Mutations in a minibinder against a bacterial DUF433 domain-containing protein

The target is a bacterial DUF433 domain-containing protein; the sequence shown may be one domain of it.

Target sequence: MDRIAVDSQIHFGKPCIAGTRITVHSVLQLLTEGLSFEEIIRDYYPDIQVEDIRACLRYAMALVTAEDIHLASA

Starting binder sequence: SLRRMLRRIDRAGRRFFRRVTRENSGLSVREQIRAAVREIDAFIGSIPADLSQDDLVAVLGMLAGLAMLVRQL

The predicted pose of the binder on its target:
């Protein structure tokens, strides 16, 4: 979680890997397209680490628990 | 294809949801959610860098199943 940052000056405040402009959404999209952690780093984002990708997944988990609770009325 | 992948994720999510519910049937929904969170966190930490598509489907399926648990609140 400490590897994910929200900065209003970066991508309109979307969650990103800390110190980069890489959004959690971009990483999750590549995963849903079938890429491994190694392929994401090698082919798209060579400056991040495997632990950054794990953090994206953990961030998604936190959103599922928080967002659904917050939006449970919907 | 992406469509086939999403179907696999959905099936895996429903399996995970049913398993967590059955294995923790004496627990509240919130306690089931905590159990699921602990399991998913451990699984995420175990995924190798060259993960198989099966591991990818498993982790994304578990997140989908977690969402199904949370919807019960």

The structures and every effect on binding described here were computed by a structure prediction model that scores interfaces; none was measured.

What Ala35→Leu and Ala58→Asp did together, basically, was boost binding, by the model's prediction. Ala35 sat in the binder's helix 2 and Ala58 in its helix 3. Neither had a steady contact with the target, and neither did the Leu or Asp that replaced it, so the contacts do not explain the gain. Both mutations were carried forward, and this mutant became the parent.

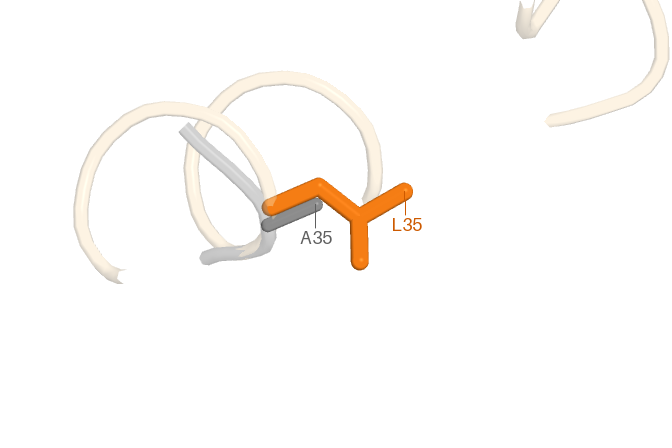
Ala35→Leu, with the old side chain in gray and the new one in orange; no target residue (these would be blue) is close enough to be drawn. The close-ups each come from a single predicted structure, whose polar contacts are dashed; a bond that most other predictions lack is treated as absent in the text.

Computed for Leu60→Gln with Leu66→Ala: much weaker binding to the target. In the parent, both leucines lay in helix 3, Leu60 against the target's Leu31 and Thr32, and Leu66 against its Met61, Val64 and Thr65. The model could not place the mutant reliably, so its new contacts cannot be read. A likely reason is that Gln and Ala both offer less hydrophobic surface than Leu. The parent stayed.

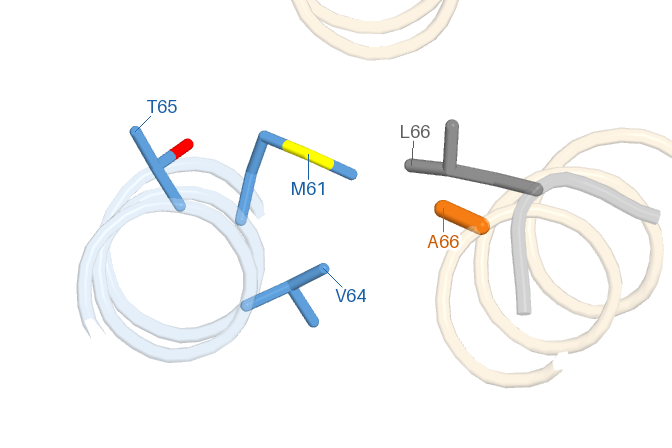
Leu66→Ala beside the target's Met61, Val64 and Thr65.

Under Ala49→Arg and Leu63→Val, the interface with the target was predicted to become far weaker. Ala49, in the loop after helix 2, had paired backbone to backbone with the target's Phe37 and Glu38. Arg49 kept only the Glu38 pairing and leaned on Val50 instead. In helix 3, Leu63 had covered the target's Met61, while Val63 made only slight contact with Val64. Arg may simply have been too bulky for a spot that held Ala. The parent was kept.

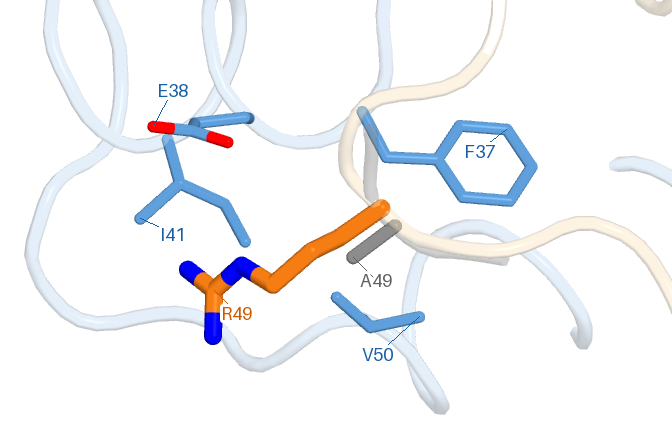
Ala49→Arg near the target's Phe37, Glu38, Ile41 and Val50.

Tried next was Val37→Gly with Leu60→Ser; binding to the target dropped sharply, per the model. Val37, in helix 2, had rested on the target's Met61, and Leu60 had covered Leu31 and Thr32. No dependable placement came out for the mutant. Gly has no side chain to offer Met61, and Ser is small and polar, so lost hydrophobic contact is a reasonable inference. Neither mutation was kept.

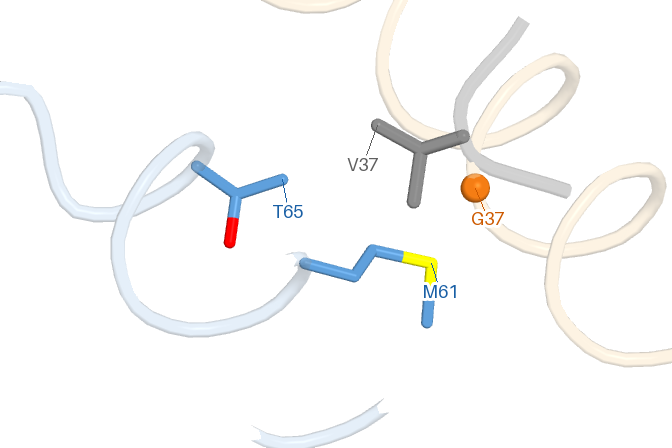
Val37→Gly near the target's Met61 and Thr65.

What Asp41→Met and Leu60→Ala did, basically, was reduce binding by a wide margin, as predicted. Asp41, in helix 2, had formed a salt bridge with the target's Arg58, and its backbone had hydrogen-bonded to the same residue. The mutant's position was again unresolved. Met carries no charge with which to answer Arg58, which probably hurt, though the smaller Ala60 may share the blame. The parent stood.

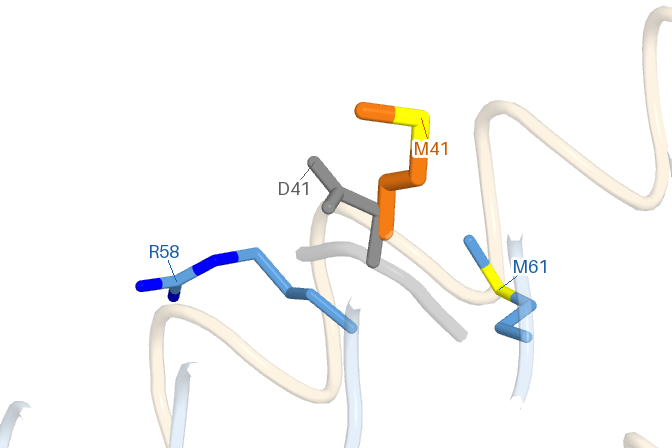
Asp41→Met beside the target's Arg58 and Met61.

Computed for Ile40→Tyr with Val59→Trp: much weaker binding to the target. Ile40, in helix 2, had lain against the target's Met61, and Val59, in helix 3, had only grazed Leu57. The model gave no trustworthy position for either new side chain. Both are large aromatics, so crowding is a plausible cause, but the pair cannot be separated. The parent was unchanged.

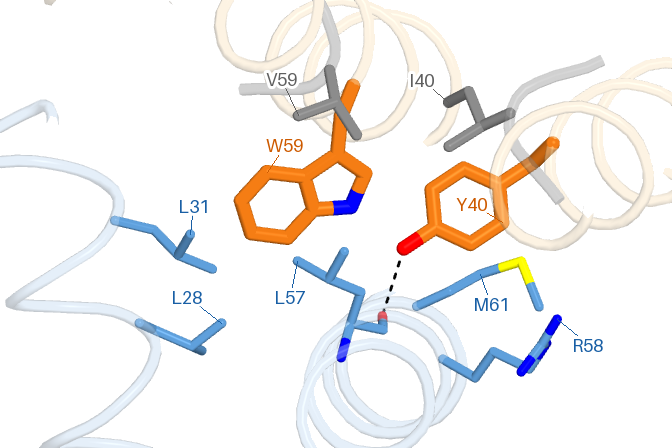
Ile40→Tyr and Val59→Trp around the target's Leu28, Leu31, Leu57, Arg58 and Met61.

Under Leu60→Asn and Leu66→Ile, the interface with the target was predicted to become far weaker. The parent's Leu60 had touched the target's Leu31 and Thr32, and its Leu66 had touched Met61, Val64 and Thr65. The mutant's placement was too uncertain to read. Ile is about as hydrophobic as Leu, so the polar Asn60 is the easier suspect, although a change of shape at 66 could also matter. Neither mutation was carried forward.

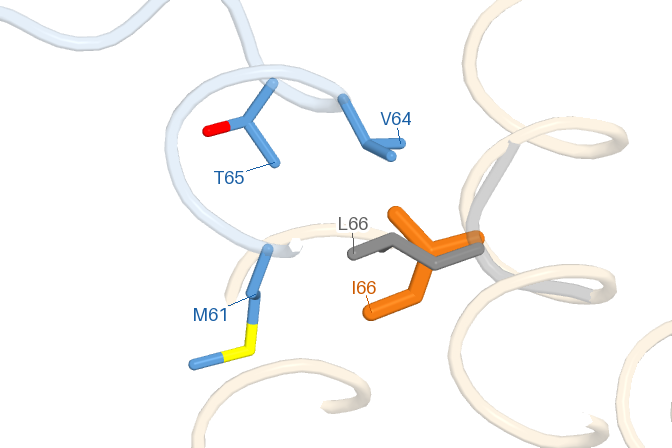
Leu66→Ile, laid onto the parent's pose, with the target's Met61, Val64 and Thr65.

Tried on the same parent was Leu2→Arg with Val37→Thr; binding to the target dropped, per the model. Leu2, in helix 1, had rested on the target's Thr32, and Arg2 found no steady partner. Thr37 gave up Met61 for a faint touch on Glu67. The binder also shifted: Ala49 and Ser52 gained contacts, while Leu51 left Ser36 and Phe37 and Leu66 left Met61. Putting polar groups where hydrophobic ones had been probably contributed. The parent remained.

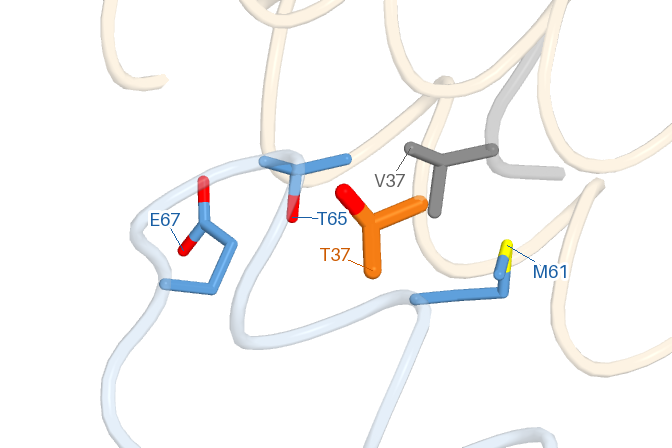
Val37→Thr near the target's Met61, Thr65 and Glu67.

What Leu2→Tyr and Ile44→Asp did, basically, was reduce binding severely, in the model's estimate. Ile44, in helix 2, had covered the target's Arg54, Leu57 and Arg58, with its backbone hydrogen-bonded to Arg54; Leu2 had touched Thr32. The mutant could not be placed with confidence. Two arginines nearby might seem to invite an acid, but Asp gives up the hydrophobic cover over Leu57, which may have cost more. The parent stayed in place.

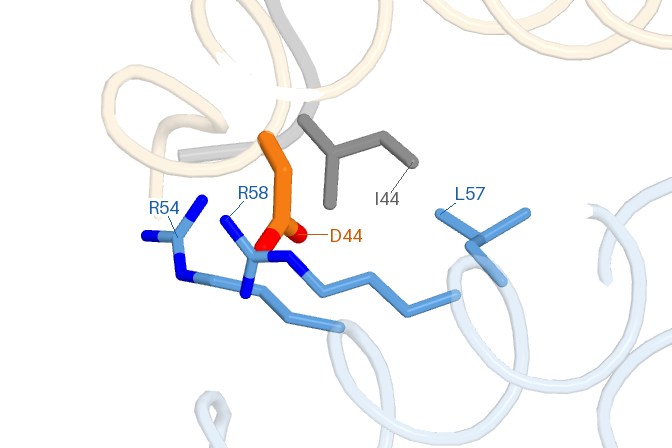
Ile44→Asp, laid onto the parent's pose, with the target's Arg54, Leu57 and Arg58.

Computed for Asp41→Val with Leu56→Lys: much weaker binding to the target. Asp41 had held its salt bridge to the target's Arg58, and Leu56, in helix 3, had rested on Leu31 and Gly34. No reliable contacts were available for the mutant. Val, like Met before it, cannot pair with a positive charge, and Lys is a poor match for Leu31; either could be responsible. Both were dropped.

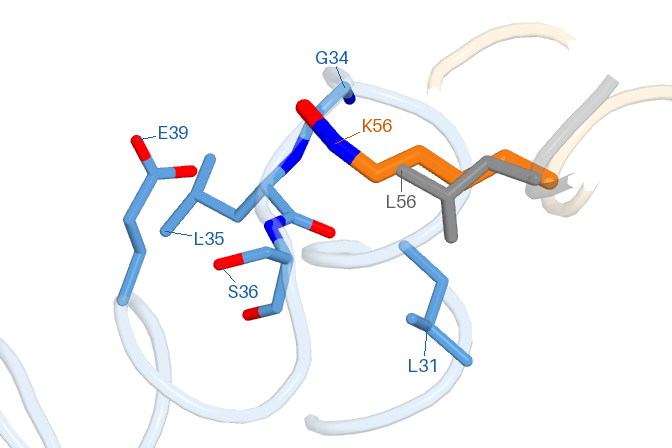
Leu56→Lys near the target's Leu31, Gly34, Leu35, Ser36 and Glu39.

Under Ile44→Val and Leu51→Phe, the interface with the target was predicted to become far weaker. Yet Val44 kept its neighbors Arg54, Leu57 and Arg58 and the backbone hydrogen bond to Arg54, and Phe51, in the loop, still lay against the target's Ser36 and Phe37, as Leu51 had. The listed contacts therefore do not explain the loss. The parent was retained.

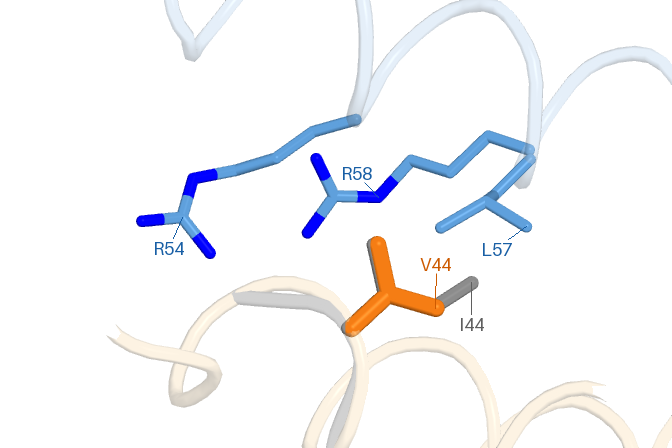
Ile44→Val beside the target's Arg54, Leu57 and Arg58.

Tried next was Asp41→Met, this time with Gly45→Asp; binding to the target dropped sharply, per the model. Asp41 had its salt bridge with the target's Arg58, and Gly45, also in helix 2, had a backbone hydrogen bond to Arg54. The new placement was unresolved. Losing the charge at 41 is again the simplest inference, but this pair alone cannot clear Asp45. The parent stood.

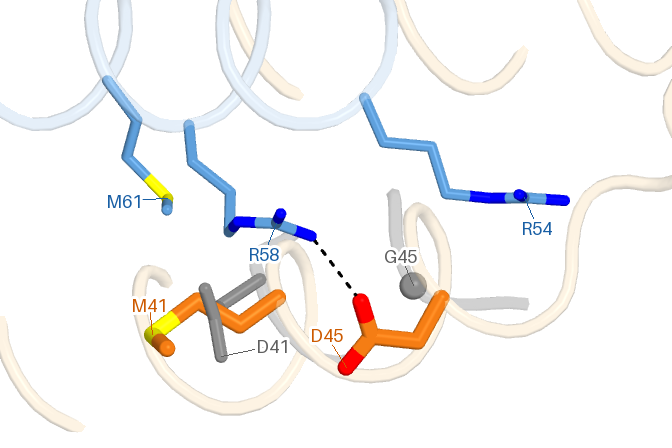
Gly45→Asp and Asp41→Met near the target's Arg54, Arg58 and Met61.

What Asp50→Asn and Leu51→Asn did, basically, was boost binding by a large margin, according to the prediction. In the loop, Asp50 had lightly touched the target's Ser36 and Glu38, and Asn50 still brushed Glu38. Asn51 kept Leu51's contacts with Ser36 and Phe37, and its side chain added a hydrogen bond to the backbone of Phe37. Removing a negative charge near Glu38 may also have helped; the two effects were not separated. Elsewhere, Leu6 reached Thr32 and Gln53 reached Gly34, while Ala49 lost its backbone pairing with Phe37. Both mutations were kept, making this mutant the new parent.

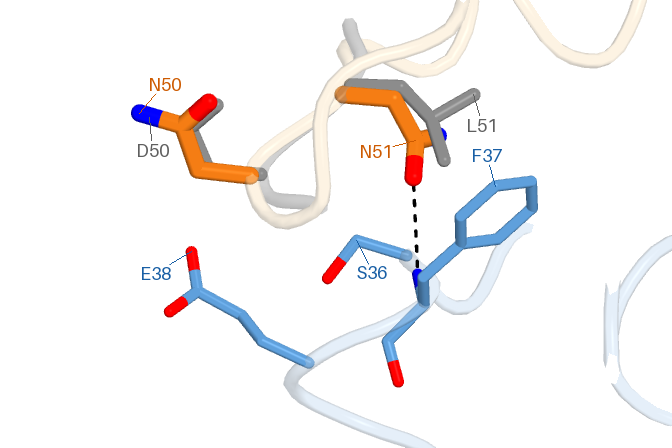
Leu51→Asn and Asp50→Asn near the target's Ser36, Phe37 and Glu38.

Computed for Gln53→Lys with Leu56→Tyr, on the new parent: much weaker binding to the target. In helix 3, the side chain of Gln53 had hydrogen-bonded to the backbone of the target's Gly34; Lys53 touched Gly34 without that bond. Tyr56 kept Leu31 and Gly34 and added Thr32, but Leu6 lost Thr32 and Leu60 lost Leu31. The bulk of Tyr may have disturbed those neighbors. Neither mutation was carried forward.

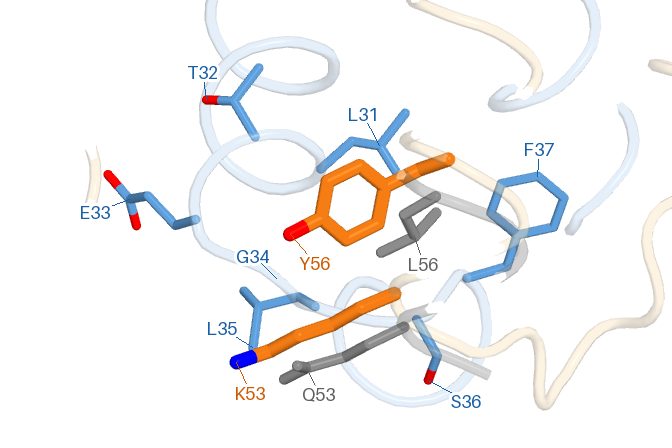
Leu56→Tyr and Gln53→Lys around the target's Leu31, Thr32, Glu33, Gly34, Leu35, Ser36 and Phe37.

Under Asn51→Ser and Val59→Ala, the interface with the target was predicted to become neither stronger nor weaker. Ser51 kept the side-chain hydrogen bond to the backbone of the target's Phe37 and its contact with Ser36. Ala59 gave up Val59's contact with Leu57. Ala49 regained its backbone pairing with Phe37, while Gln53 lost its hydrogen bond to Gly34. Ser is polar like Asn, which may be why it could stand in. With no gain, the parent stayed.

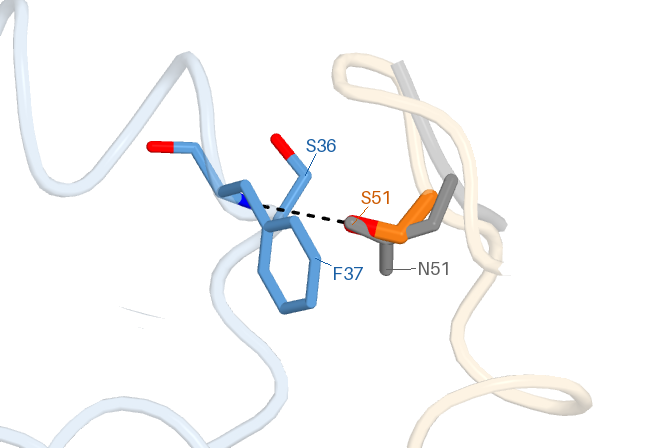
Asn51→Ser beside the target's Ser36 and Phe37.

Tried on that parent was Ile40→Val with Leu63→Thr; binding to the target dropped, per the model. Val40 still covered the target's Met61, but Thr63 only skimmed Met61 and Val64 where Leu63 had sat firmly on Met61. Contacts from Leu6 to Thr32 and Leu60 to Leu31 also went, as did Gln53's hydrogen bond to Gly34. The smaller, more polar Thr is the likelier cause. The parent was kept.

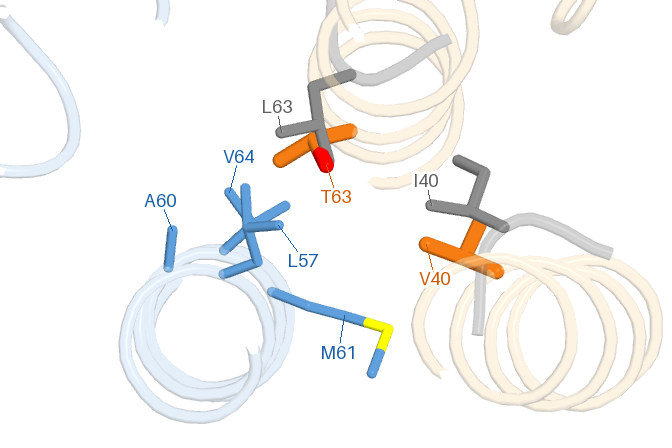
Leu63→Thr and Ile40→Val near the target's Leu57, Ala60, Met61 and Val64.

What Gly45→Asp and Ile47→Met did, basically, was leave binding as it was, the model predicted. Asp45 formed a salt bridge with the target's Arg58, where Gly45 had made only light contact with Arg54 and Arg58. Met47, in the loop, kept Ile47's contact with Phe37 and its backbone hydrogen bond to Arg54. Asp41's backbone hydrogen bond to Arg58 and Val59's contact with Leu57 were lost, which may have offset the new salt bridge. The parent was unchanged.

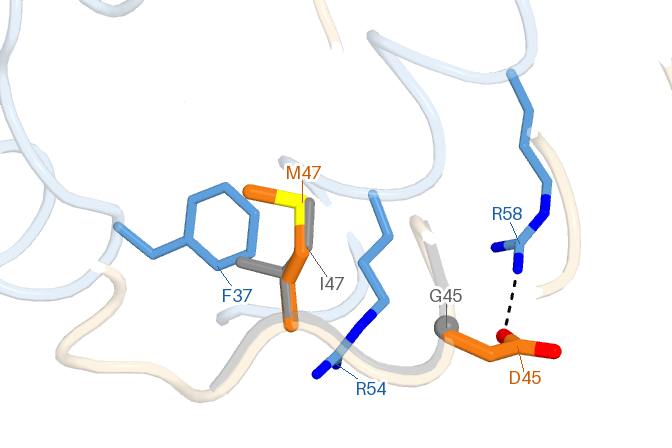
Ile47→Met and Gly45→Asp near the target's Phe37, Arg54 and Arg58.

Computed for Gly45→Pro with Asn50→Gln: unaltered binding to the target. Pro45 touched the target's Arg54 and Arg58 as lightly as Gly45 had, and Gln50, like Asn50, just reached Glu38. Met5 gained Thr32 while Leu66 lost Met61. Both positions sat at the margin of the contact, which probably made them forgiving. The parent remained.

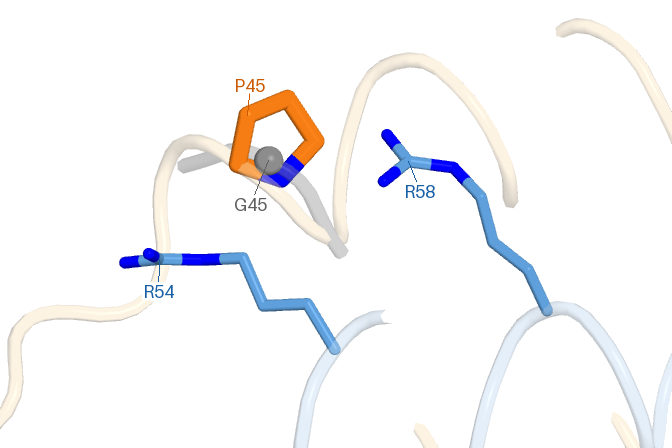
Gly45→Pro beside the target's Arg54 and Arg58.

Under Gln53→Ser and Leu60→Asp, the interface with the target was predicted to become weaker. Ser53 lost both the contact and the hydrogen bond with the target's Gly34, and Asp60 lost Leu31 and Thr32. Leu2 and Leu6 also left Thr32, and Leu56 left Gly34, though Ala49 regained its backbone pairing with Phe37. A charged Asp is poorly suited to sit against Leu31, which likely played a part. Neither mutation was kept.

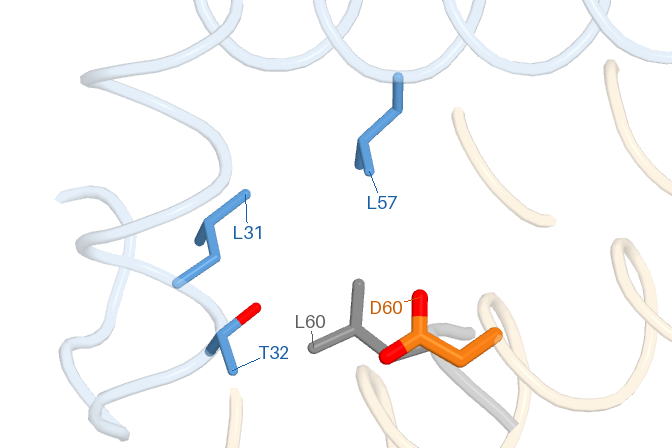
Leu60→Asp near the target's Leu31, Thr32 and Leu57.

The best design was therefore the one carrying Ala35→Leu, Ala58→Asp, Asp50→Asn and Leu51→Asn, predicted to bind far better than the starting binder.

Final binder sequence: SLRRMLRRIDRAGRRFFRRVTRENSGLSVREQIRLAVREIDAFIGSIPANNSQDDLVDVLGMLAGLAMLVRQL

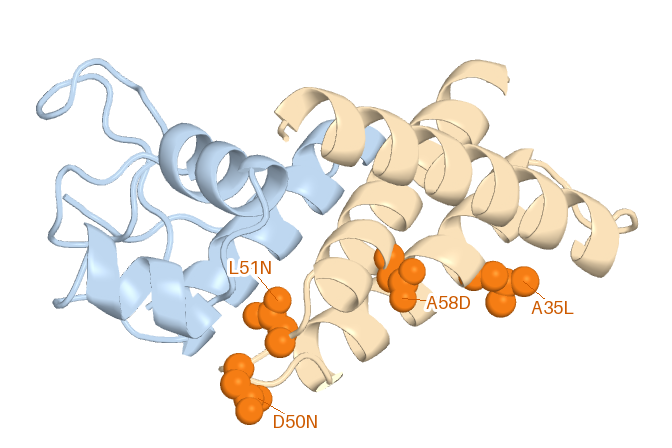
The whole final complex, target in pale blue and binder in pale orange, with the side chains that differ from the start as orange spheres.

Taken together, the predictions favor a binder that keeps hydrophobic side chains on two patches of this target. Around the target's Met61, these are Val37, Ile40, Leu63 and Leu66; around Leu31 and Thr32, they are Leu56 and Leu60, with Leu2 and Leu6 helping. Every replacement tried at these positions fell in a losing pair, including five different ones at Leu60, though none was tested alone. Polar, charged or much smaller residues are best avoided there, and extra bulk is risky.

Facing the target's Arg54 and Arg58, the predictions favor an acid at 41 and Ile at 44; every pair that changed either lost, again without isolating it. Position 45 looks tolerant, since Asp and Pro each left the later parent's predicted binding unchanged.

In the loop by the target's Ser36, Phe37 and Glu38, a small polar side chain at 51 that can hydrogen-bond to Phe37's backbone looks favorable, as does an uncharged residue at 50. Ala49 is better left small. Gln53 seems useful through Gly34, but its hydrogen bond was also lost in a mutant that held steady, so that lesson is weaker.